# Fitting a minibinder to a phosphonate-transporting ATPase

A leucine sits on a loop of this cyanobacterial phosphonate-transporting ATPase, a greasy side chain in a site rich in arginines. A three-helix, 63-residue minibinder lays its middle helix across that site.

Target: MLKSGDAVLEFTDVSLRASVGMGLLLDRITFAIAPQTRLAIVGPSGAGKTSLLRLMNRLSDPDSGQIWYRQQPLSQYSVIELRRQIGLVMQDSKLLGQSVEETLCYPARLRGVGAAAARRTLQPWFERLKIPQDWFGRQTVELSMGQRQRVAIARTLATEPDIVLLDEPTAAQDMGYAQHLLTYLMDADKLNAVVMVNHQLELVADWATHVLHLQQGKLVSYQAASQVDWPLLKQRIIDAQQENDWQDDWDENP

Starting binder: MILSEETREHMRKIVAKAKEYLKKQGIPNPSFDDIVQVLYNYDLLKGEEPGVTVQEVEKVLSE

All structures here are computed, and each mutation's effect is judged from a model's rating of the interface rather than measured. Every variant mutates the template, the best binder so far.

## 1. Positions 21 and 45

The first variant changes tyrosine 21 to isoleucine in helix 1 and leucine 45 to tyrosine in helix 2. Both original residues touch target Leu96; Tyr21 also hydrogen-bonds to the target's Gly97 backbone, and Leu45 meets its Tyr106.

The modelled interface improves, and both mutations stay. Ile21 has no steady contact, while Tyr45 lies against target Tyr106 and Pro107 and hydrogen-bonds to Arg155. The larger, polar ring may explain the gain, though neither mutation is tested alone.

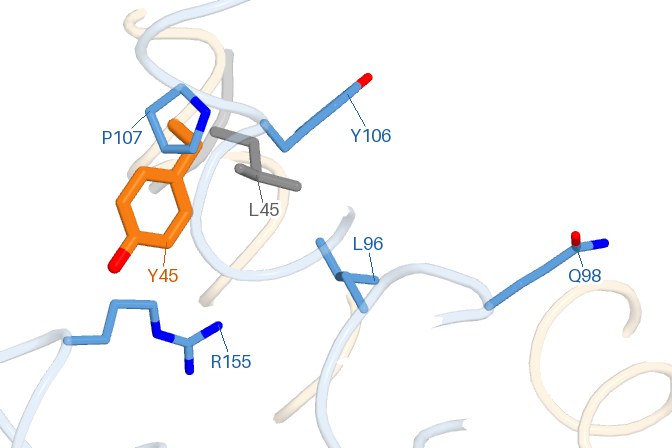
Leucine 45 (gray) to tyrosine (orange), with target Tyr106, Pro107 and Arg155 in blue. Each close-up shows one of several predicted models, with close polar atoms joined by dashes; some don't hold up in repeat predictions, and the text doesn't count them.

## 2. Positions 40 and 48

Tyrosine 40 to phenylalanine comes with glutamate 48 to alanine. Tyr40, in helix 2, hydrogen-bonds to target Asn57 and the Leu88 backbone; Glu48, in a loop, grazes target Ile80.

Predicted affinity decreases. Phe40 keeps the ring's packing but loses both hydrogen bonds, suggesting that the hydroxyl matters, although Ala48 could contribute.

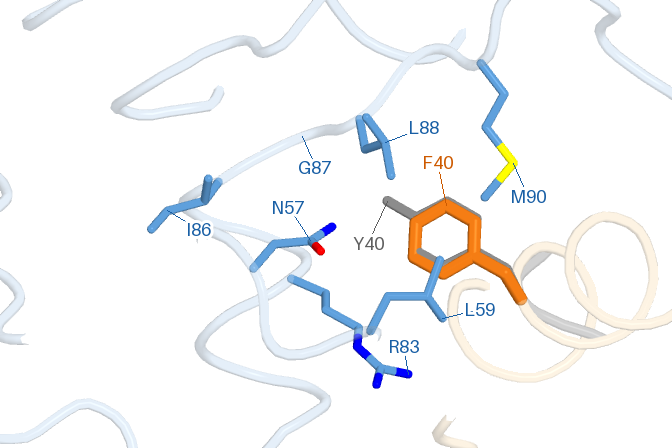
Tyrosine 40 to phenylalanine, among target Asn57, Leu59, Leu88 and Met90.

## 3. Positions 25 and 49

This variant changes glutamine 25 to valine, beside target Val141, and glutamate 49 to valine, where the binder's loop hydrogen-bonds to target Ser78 and the Ile80 backbone.

The modelled interface deteriorates. Val25 adds contact with target Leu96, but Val49 cannot make glutamate's hydrogen bonds, plausibly the greater effect.

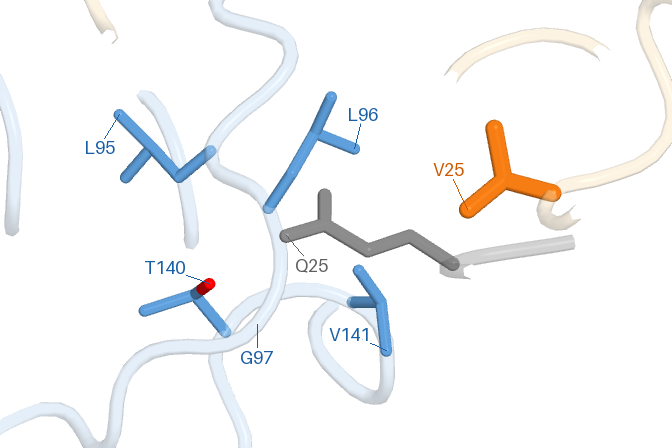
Glutamine 25 to valine, near target Leu96 and Val141.

## 4. Position 41

Next is asparagine 41 to leucine, in helix 2. The asparagine touches target Leu96 and hydrogen-bonds to Arg155 and the Lys94 backbone.

Predicted affinity increases sharply, and Leu41 joins the template. It gives up both bonds and rests against target Leu96 and Arg155. This spot apparently prefers hydrophobic packing, perhaps because burying an amide costs more than its bonds repay.

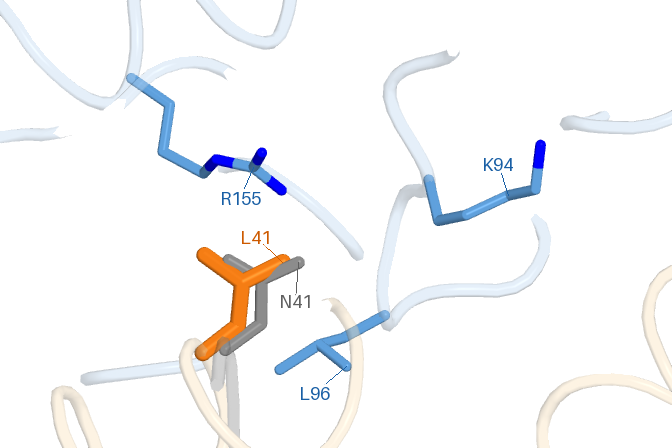
Asparagine 41 to leucine, with target Lys94, Leu96 and Arg155.

## 5. Position 56

Glutamate 56 to lysine reverses a charge in helix 3, at a position with no lasting target contact.

Predicted affinity is essentially unchanged, and the template stands. Lysine finds no partner either, which probably explains the indifference.

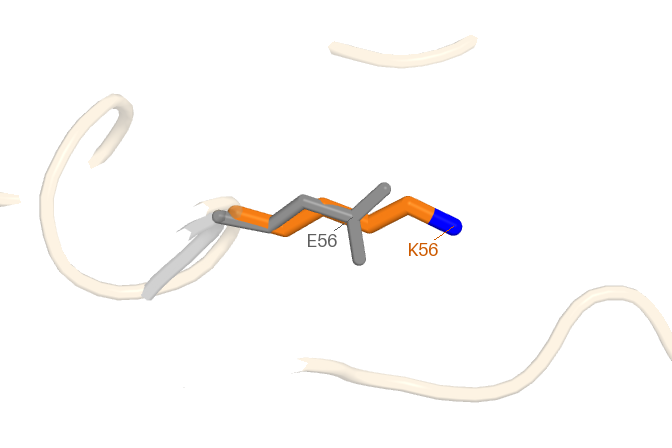
Glutamate 56 to lysine, with no target residue close enough to draw.

## 6. Position 41

Leucine 41 to aspartate puts a charge where the template touches target Leu96 and Arg155.

The modelled interface deteriorates. Asp41 forms a salt bridge with Arg155 but loses Leu96, supporting the idea that nonpolar packing counts for more here than charge pairing.

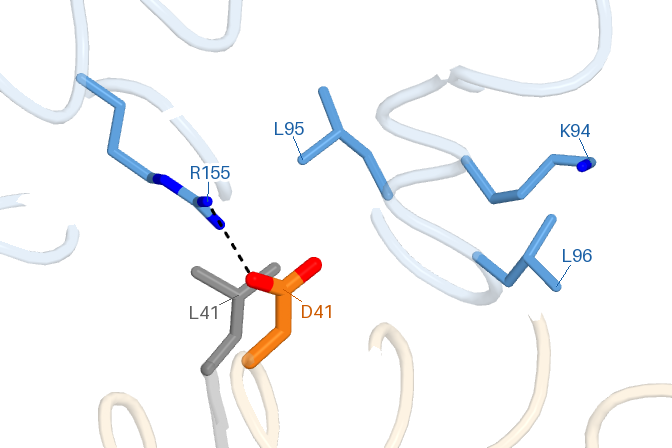
Leucine 41 to aspartate, beside target Leu96 and Arg155.

## 7. Positions 41 and 49

Leucine 41 to phenylalanine is paired with glutamate 49 to valine. Leu41 sits against target Leu96 and Arg155, while Glu49 bonds to target Ser78 and the backbone of Val79 and Ile80.

Predicted affinity drops. Phe41 keeps the same neighbors, whereas Val49 lets go of the target. Both variants carrying Val49 fare worse, which casts suspicion on it, but the bulkier ring may also hurt.

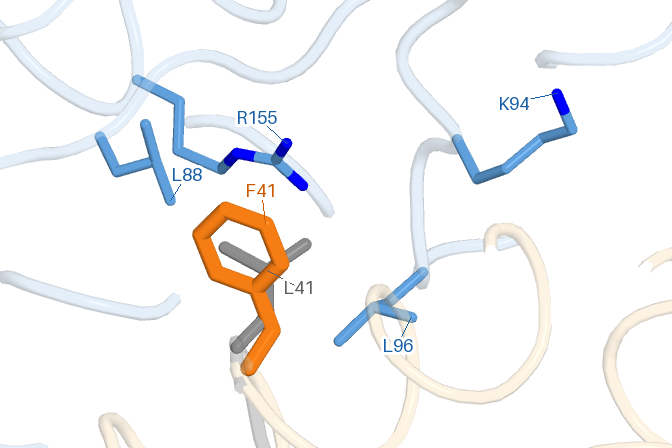
Leucine 41 to phenylalanine, near target Leu96 and Arg155.

## 8. Positions 36 and 48

Here the mutations are valine 36 to tyrosine and glutamate 48 to aspartate. Val36, in helix 2, leans on target Leu59; Glu48 only brushes target Ile80.

The modelled interface deteriorates badly. Tyr36 reaches target Met90 as well as Leu59, but binder Tyr40, Tyr45 and Glu49 each lose a contact. The ring may crowd the interface, though Asp48, which has no steady partner, cannot be cleared.

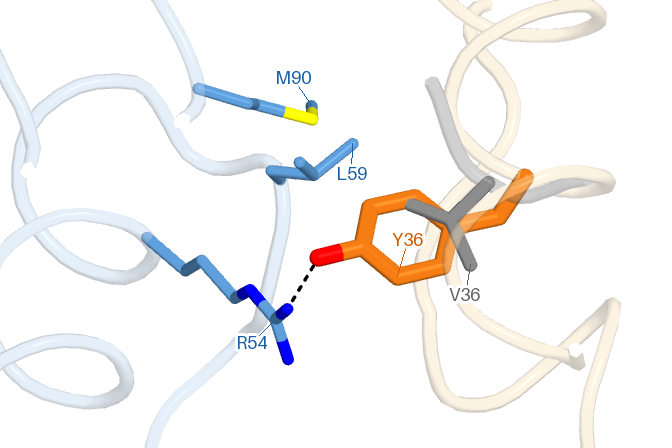
Valine 36 to tyrosine, with target Arg54, Leu59 and Met90.

## 9. Position 36

Valine 36 to leucine adds one carbon to the side chain facing target Leu59.

Predicted affinity holds level, so valine stays. Leucine touches the same residue, suggesting there is room for modest growth but no reward.

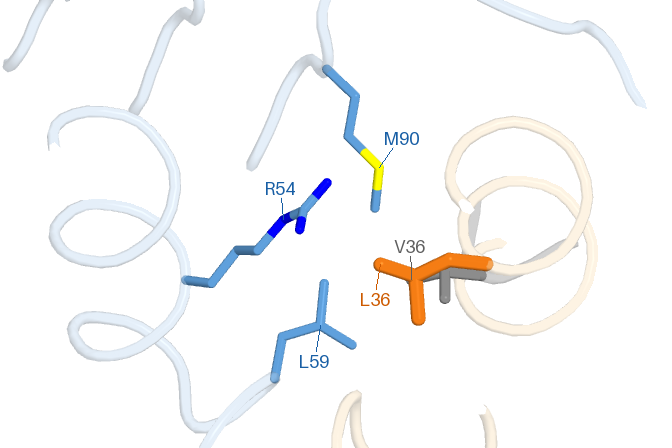
Valine 36 to leucine, with target Arg54, Leu59 and Met90.

## 10. Positions 39, 43 and 56

This variant combines leucine 39 to alanine, aspartate 43 to asparagine and glutamate 56 to lysine. Asp43, in helix 2, skims target Ile80 and Arg83; the others lack steady contacts.

The modelled interface improves, and all three enter the template. None gains a contact, and packing elsewhere is both won and lost, so the cause is unclear. Lys56 alone was neutral, pointing to the other two or to the combination.

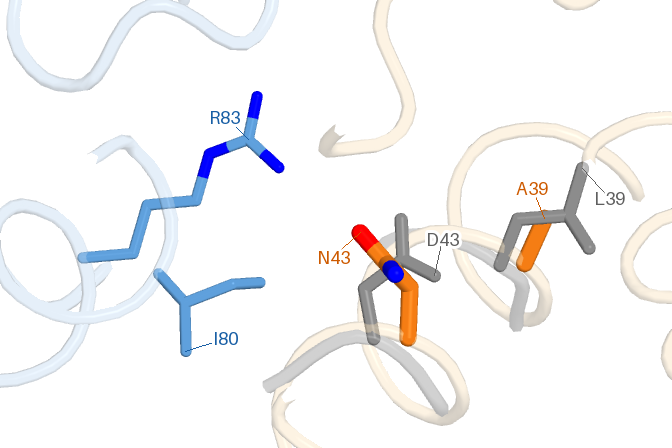
Aspartate 43 to asparagine and leucine 39 to alanine, with target Ile80 and Arg83.

## 11. Position 37

Glutamine 37 to asparagine shortens a helix 2 side chain that touches target Met90, Ser93 and Lys94 and bonds to the Asp92 and Lys94 backbone.

Little changes in predicted affinity, and the template keeps glutamine. Asn37 retains the Asp92 bond and much of the packing, which seems sufficient.

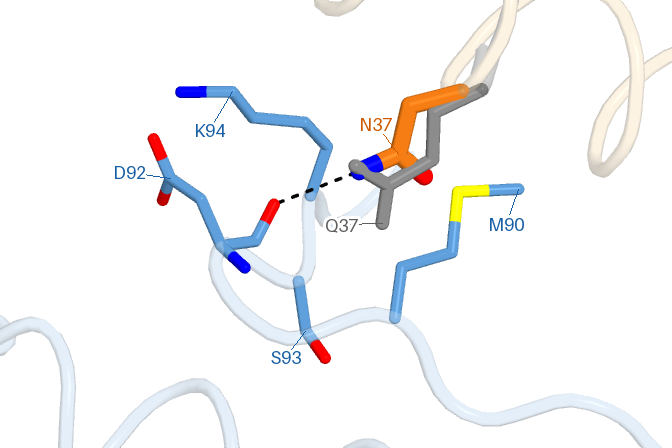
Glutamine 37 to asparagine, beside target Met90, Asp92 and Lys94.

## 12. Positions 27, 43 and 58

Isoleucine 27 to glutamate, asparagine 43 to tryptophan and glutamate 58 to tyrosine arrive together. Ile27 grazes target Lys94, Asn43 grazes target Ile80 and Arg83, and Glu58 hydrogen-bonds to target Ser19.

Predicted affinity decreases. Glu27 gains a salt bridge to Lys94, Trp43 makes little contact, and Tyr58 trades its bond for packing against target Ser19 and Val20. Losses elsewhere, including binder Glu49's bond to target Ser78, may outweigh the gains.

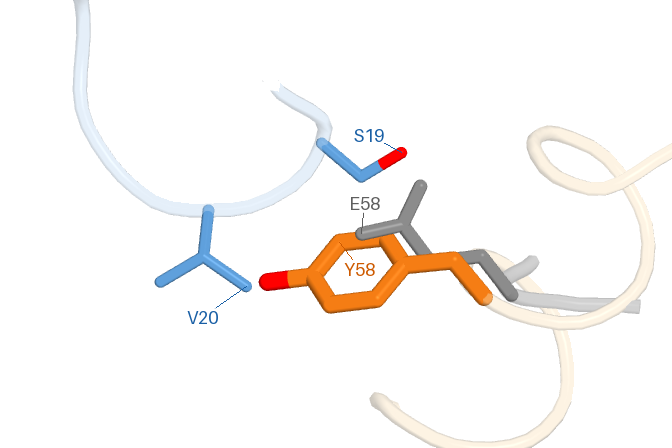
Glutamate 58 to tyrosine, near target Ser19 and Val20.

## 13. Position 48

Glutamate 48 to methionine removes a charge from the loop at the fringe of target Ile80.

The modelled interface is about as good as before, and the template is retained. Methionine makes equally faint contact, so its hydrophobic surface probably goes unused.

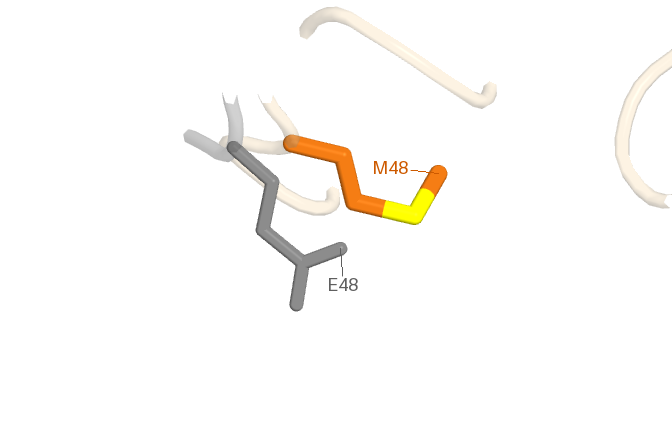
Glutamate 48 to methionine, with no target residue near enough to show.

## 14. Positions 25, 37 and 49

The mutations are glutamine 25 to isoleucine, glutamine 37 to phenylalanine and glutamate 49 to lysine. All three originals hydrogen-bond to target backbone: at Leu95 and Gly97, Asp92 and Lys94, and Val79 and Ile80, respectively.

Predicted affinity falls steeply. All those bonds vanish, leaving Phe37 against target Met90 and the other two scarcely in contact. The combined loss is the likely cause, with individual shares unknown.

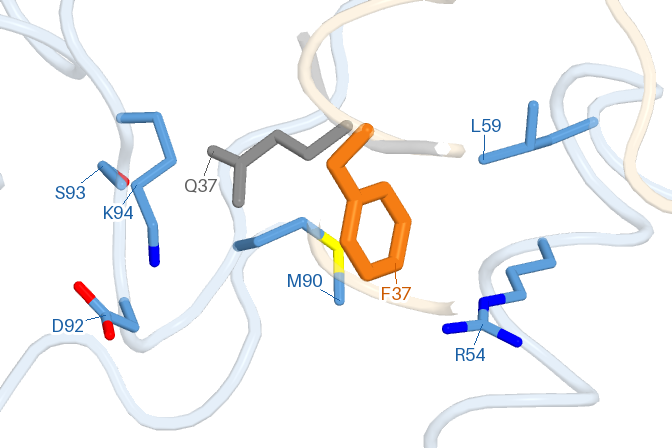
Glutamine 37 to phenylalanine, among target Met90, Asp92 and Lys94.

## 15. Positions 14, 48 and 62

Isoleucine 14 to proline in helix 1 accompanies glutamate 48 to lysine and serine 62 to asparagine in helix 3. Glu48 brushes target Ile80; the others have no stable target partner.

The modelled interface deteriorates severely, and the binder shifts position. None of the new residues holds a contact. Proline may disrupt its helix, and lysine may be unwelcome near the target's arginines, but these effects are not separated.

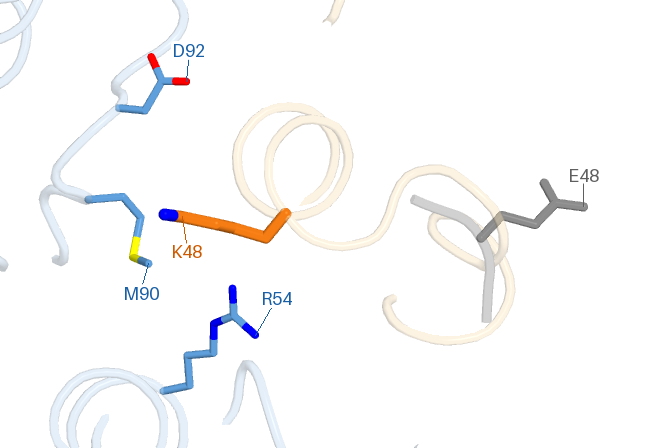
Glutamate 48 to lysine, with the old binder overlaid on the new pose and target Arg54, Met90 and Asp92 drawn.

## What this target wants

The best design is variant 10, which carries Ile21, Ala39, Leu41, Asn43, Tyr45 and Lys56. Its interface is confidently modelled, with predicted affinity far above the start.

Final binder: MILSEETREHMRKIVAKAKEILKKQGIPNPSFDDIVQVAYLYNLYKGEEPGVTVQKVEKVLSE

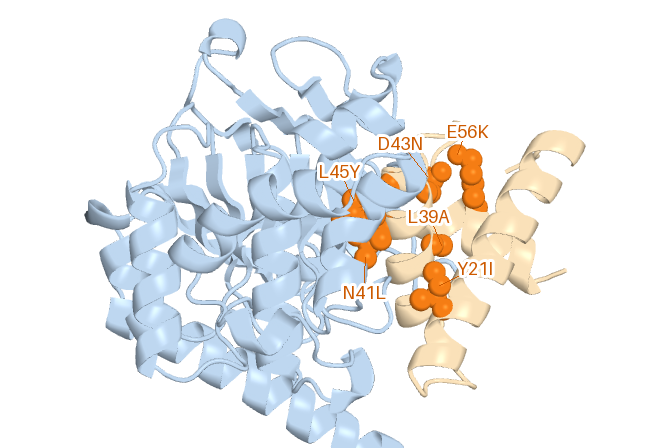
The final complex, with the target pale blue, the binder pale orange and mutated side chains as orange spheres.

Most clearly, the predictions favor leucine over asparagine or aspartate at binder position 41, against target Leu96 and Arg155. Position 36 accepts valine or leucine against target Leu59, and position 37 accepts either amide for bonding to the target's backbone.

With less certainty, since these mutations came in groups, they favor tyrosines at binder positions 40 and 45, which both pack and hydrogen-bond, and glutamate at 49, reaching target Ser78 and the adjoining backbone. The same mixed evidence argues against bulky rings at 36 or 37, proline within helix 1, and stripping away several backbone hydrogen bonds at once.